The target is a MerR family transcriptional regulator from Eubacteriales, possibly a single domain of the full protein. Its binding site is a mostly helical surface where nonpolar side chains lie among charged ones.

Target sequence: MLYTVGEMAKVLGIPASTLRYYDKEGLLPFVERSSGGIRMFTDKDYEWLKVIECLKRSGLSIKDIKTFISERLALSKPKILVKHQIHDHRMAERL

The starting design is a helical minibinder of 71 residues: SLKDNKKELEEISKRGAGIKNDKREEIKRNTEGYSEEEKRRIMAEGLAEAEEFSKLAKELLKLLDRKLAAQ

All complexes here are modeled, and the binding outcomes are predictions drawn from them rather than measurements.

At the start, binder helix 1 runs along target E47, K50, V51, C54, R57 and S58, while helix 3 covers a patch that includes target W48, L55, F68, R72 and L73. Each mutation is made in the binder and compared with the working design, meaning the best one so far.

What does A50→F do in helix 3, where the alanine has no steady contact with the target? The design is predicted to bind far better and becomes the working design. F50 rests against target K44, and elsewhere binder I19 reaches target D43 while binder K67 leaves target L60. The ring probably covers the hydrocarbon stretch of the lysine, which a methyl group cannot reach.

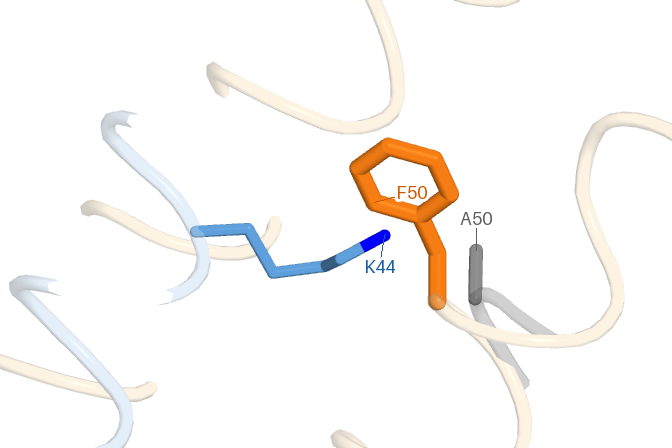
A50→F beside target K44, with the old side chain in gray, the new one in orange and target residues in blue. In every panel, a dashed line is a polar contact in that particular model; the text goes by what most predictions agree on, which may be fewer bonds.

Binder N5, in helix 1, lies against target C54 and hydrogen bonds to R57 and S58. How does N5→L fare? It scores far below the working design, and the model finds no reliable placement for the binder. Leucine is close to asparagine in size, so the loss of side-chain hydrogen bonding is a likely cause.

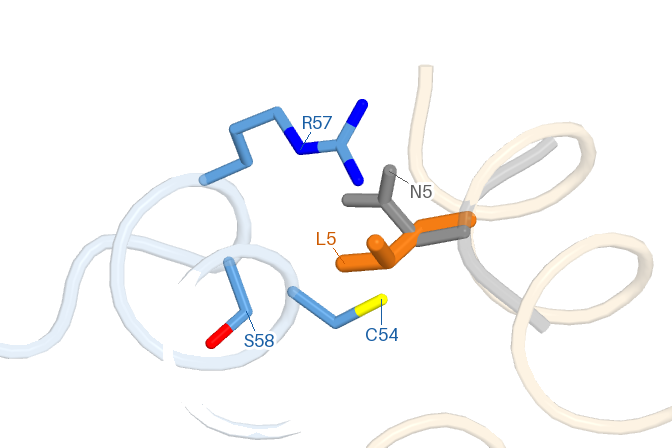
N5→L with target C54, R57 and S58.

What about N5→A, which puts a small side chain by the same target residues? This too is strongly disfavored by the calculation, and the binding geometry is uncertain. Alanine is unlikely to crowd anything, which again points to the missing amide.

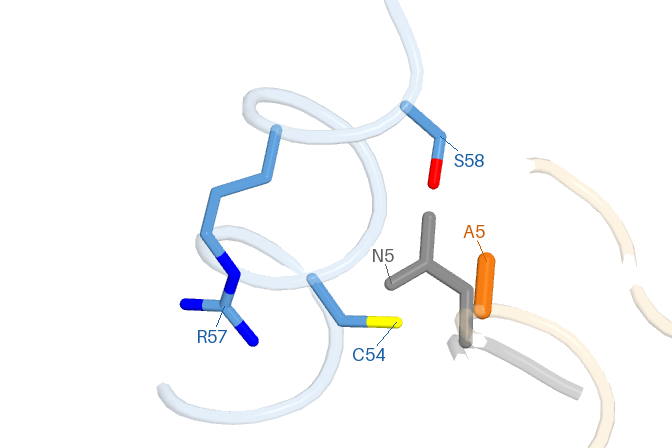
N5→A with target C54, R57 and S58.

In the working design, E52 of helix 3 touches target F30 and L73. What follows from E52→H? The mutation is expected to hurt considerably. The histidine keeps target L73, meets S76 and K77, and hydrogen bonds to the S76 backbone, but it no longer touches F30. Losing that contact or the negative charge may outweigh the additions.

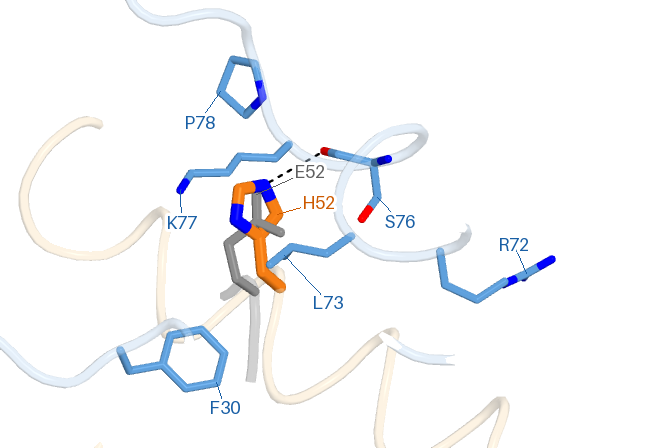
E52→H among target F30, L73, S76 and K77.

Binder R15, in helix 1, lies along target E47 and forms a salt bridge with it. What is the effect of R15→M? The design is predicted to bind much worse, with no dependable arrangement of the two chains. Methionine is long and flexible but neutral, which suggests that length cannot stand in for the charge.

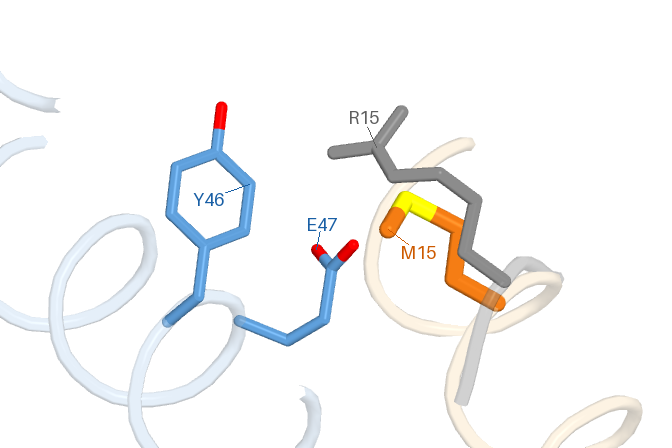
R15→M laid onto the earlier design's pose, near target Y46 and E47.

How does the complex respond to F53→R, where the helix 3 ring sits among target F30, E47 and W48? The mutation is predicted to destabilize it greatly, and the binder's position is left unresolved. Arginine could in principle pair with target E47, but it is probably a poor substitute for a nonpolar ring beside aromatic neighbors.

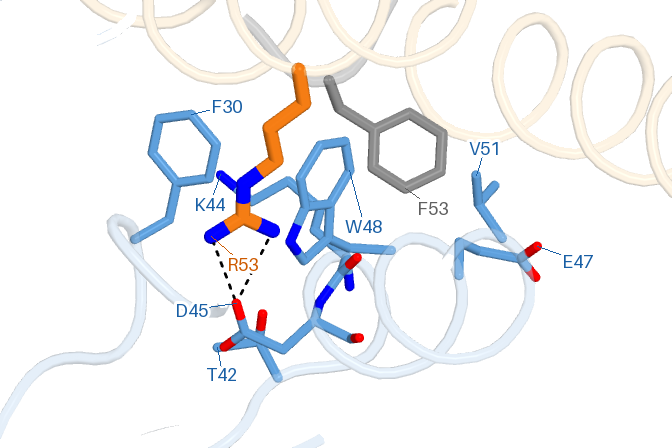
F53→R with surrounding target residues, including F30, E47 and W48.

What happens with E52→D, which shortens the acid touching target F30 and L73? It scores about level with the working design, so E52 stays. Aspartate holds both contacts and the charge. Set beside the histidine result, this suggests that exact length matters less than the acid or the contact with target F30, though the two cannot be separated here.

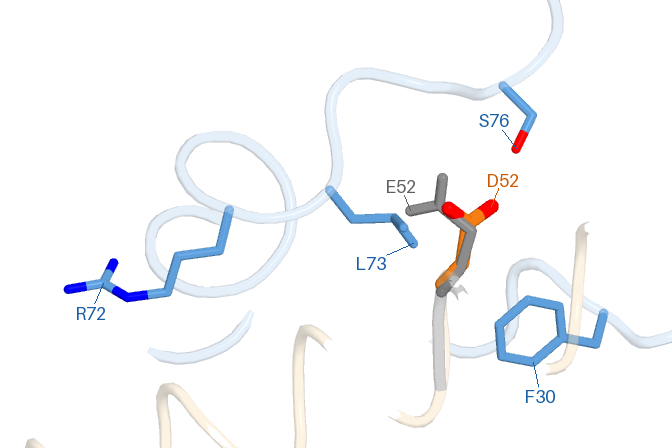
E52→D with target F30, R72, L73 and S76.

Binder E45, in helix 2, makes no lasting contact with the target. Does reversing its charge with E45→R matter? Predicted binding is essentially unchanged, and the mutation is not kept. The arginine reaches target V82, while binder E52 adds target L75 and binder F53 adds target K44. Extra contacts in a model need not bring a benefit.

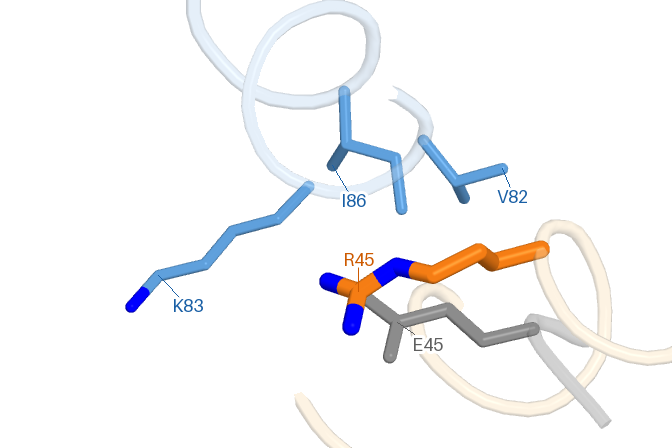
E45→R near target V82, K83 and I86.

What comes of R15→A, which trims away the salt-bridge partner of target E47? The design scores far below the working design. Alanine only grazes E47, and among other shifts binder E52 loses target L73. As with methionine, the missing charge pair is the likely reason.

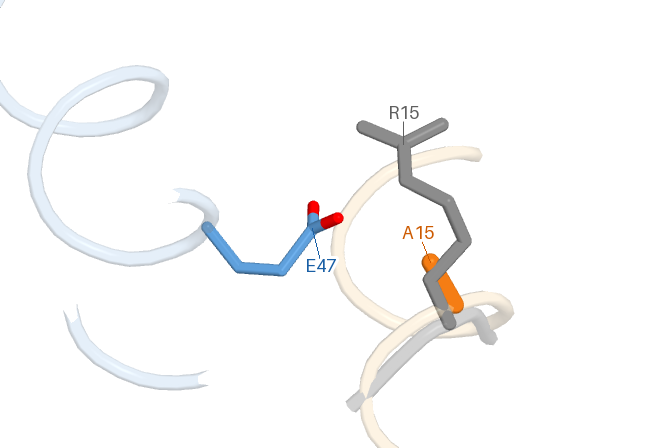
R15→A opposite target E47.

And R15→D, which puts an acid in place of the arginine paired with target E47? The calculation disfavors it heavily and yields no trustworthy binding mode. Aspartate cannot form that salt bridge and may repel E47. Every replacement tried here removes the positive charge, which plausibly explains their shared outcome.

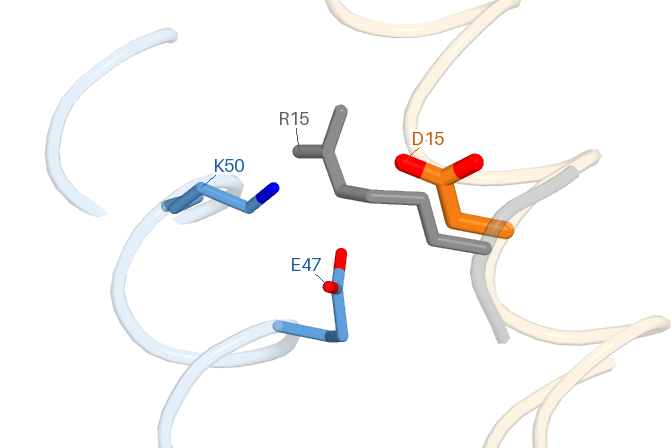
R15→D with target E47 and K50.

Binder K55, in helix 3, only brushes target R72. How does K55→Y compare? It is predicted to bind better and joins F50 in the working design. The tyrosine lies against R72, while binder F53 gains target K44 and binder L63 gains target F68. An aromatic ring probably suits the arginine better than another positive side chain does, offering it a flat surface without repulsion.

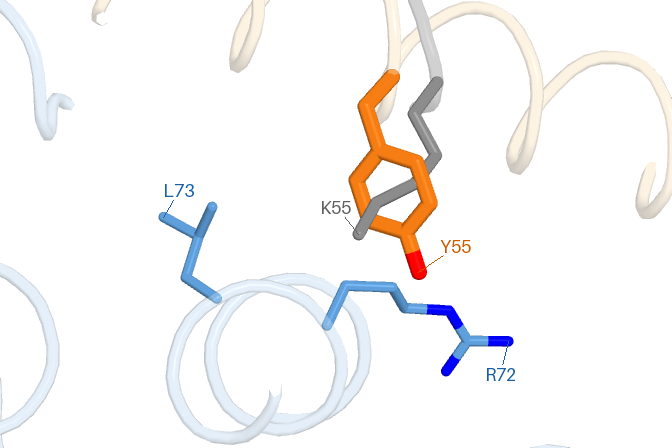
K55→Y beside target R72 and L73.

Binder N5 now touches target C54 and hydrogen bonds to S58. What does N5→W bring? It is expected to hurt badly, and the model cannot place the binder with confidence. The large indole may not fit here, and it is unlikely to reproduce the amide's hydrogen bond.

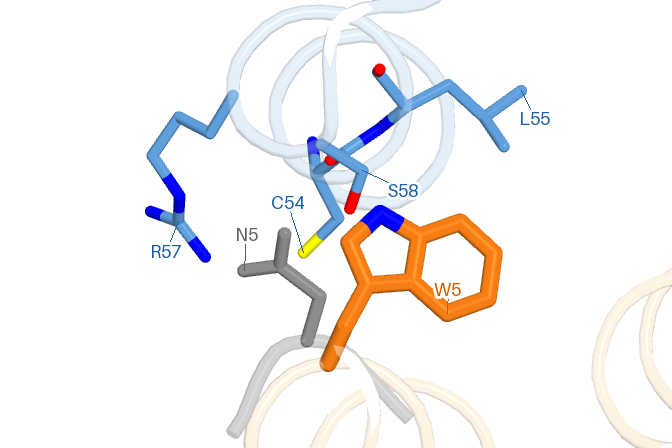
N5→W with target C54, L55, R57 and S58.

Where does N5→H land, with a smaller polar ring replacing the amide at target C54 and S58? It scores below the working design, so N5 remains. Histidine touches target C54, R57 and S58, and binder E8 also meets C54, but the hydrogen bond to S58 is gone. Together, the variants at this position suggest a need for asparagine's particular hydrogen-bonding geometry.

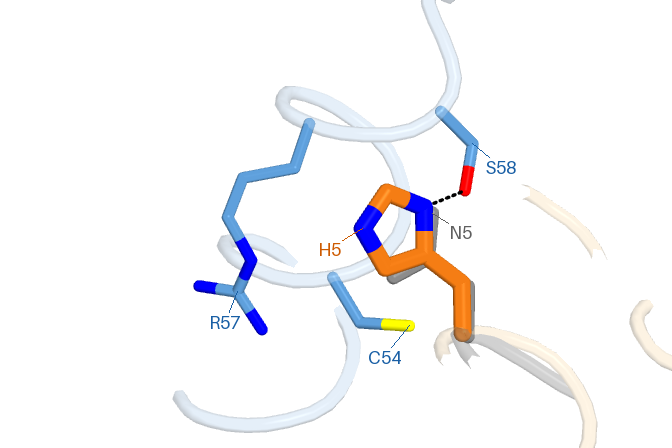
N5→H with target C54, R57 and S58.

Near the start of helix 1, binder L2 leans on target S58. What does L2→T change? The design is predicted to bind far worse. Threonine hardly reaches S58, and binder L56 loses target L73, although binder N5 gains hydrogen bonds to target R57 and the C54 backbone. Leucine may cover this edge of the interface and support the helix better, but the contacts do not fully explain so large a drop.

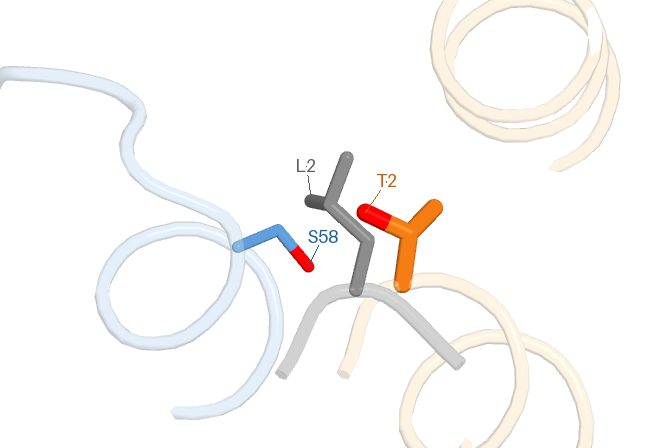
L2→T next to target S58.

Binder E49, in the loop before helix 3, touches target F30, forms a salt bridge with K44 and sits near the like-charged E32. What is the result of E49→G? The mutation is favored by the calculation and enters the working design. Glycine makes only faint contact with target F30 and K44, but the backbone of binder A48 now hydrogen bonds to K44. Relief from repulsion and a more adaptable loop may together repay the lost salt bridge.

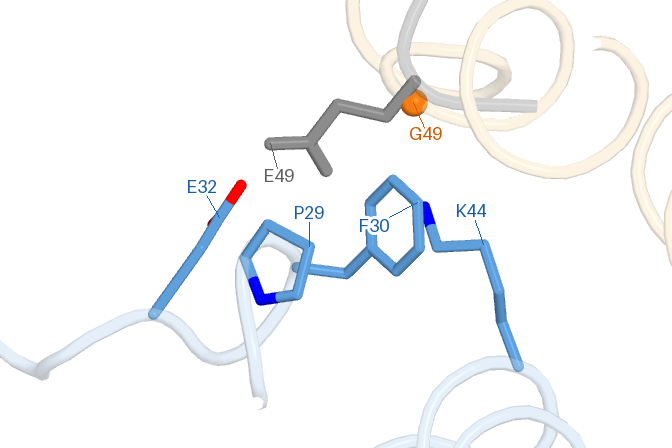
E49→G with target P29, F30, E32 and K44.

Binder G16, in helix 1, has no consistent target contact. How does G16→L turn out? It is predicted to destabilize the complex and is set aside. The leucine reaches target K44 and E47, and binder L56 adds target I69. However, binder A48 loses its hydrogen bond to target K44, and binder L2 comes off target S58. The added bulk may nudge the binder away from those contacts.

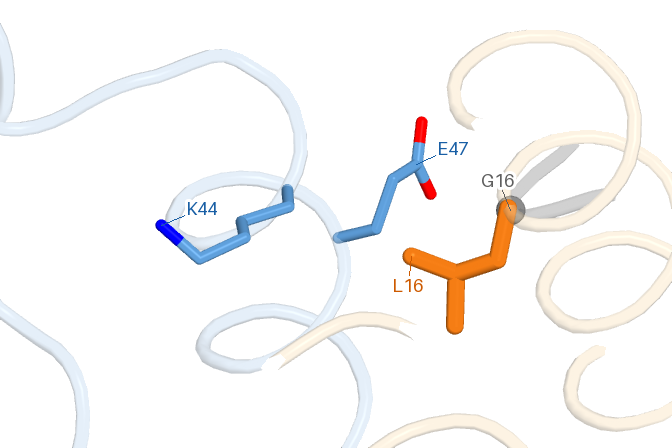
G16→L with target K44 and E47.

The best design overall is A50→F + K55→Y + E49→G, which scores far above the start and has a confidently modeled interface.

Its sequence is: SLKDNKKELEEISKRGAGIKNDKREEIKRNTEGYSEEEKRRIMAEGLAGFEEFSYLAKELLKLLDRKLAAQ

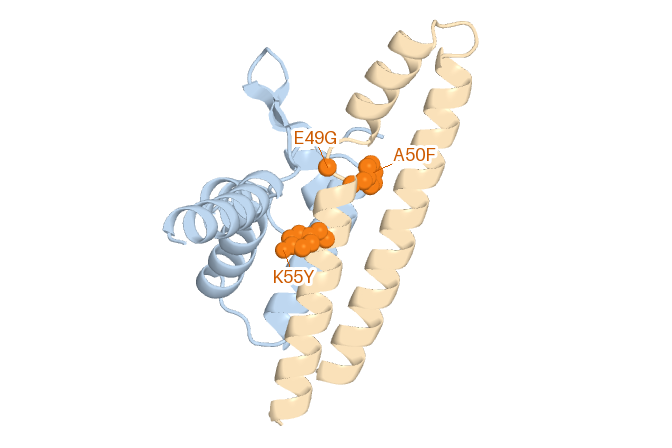
The whole final complex, with the target in pale blue, the binder in pale orange and the side chains that differ from the start as orange spheres.

Against this target, the predictions favor a binder with well-matched polar groups on helix 1: asparagine at position 5 to hydrogen bond with target S58, and arginine at 15 to pair with target E47. Leucine is preferred to threonine at 2. On helix 3 they favor aromatic rings at 50 against target K44, at 53 against target F30 and W48, and at 55 against target R72, with either acid at 52. In the loop, glycine at 49 is favored over an acid close to target E32.

The modeled interface also rests on nonpolar binder residues L9, I12, L56, L60 and L63, and on salt bridges from binder E8 and E59 to target R57 and R72 respectively, though no mutation tests these. The predictions argue against removing the amide at 5 or the positive charge at 15, and against histidine at 52, arginine at 53 or a bulky leucine at 16.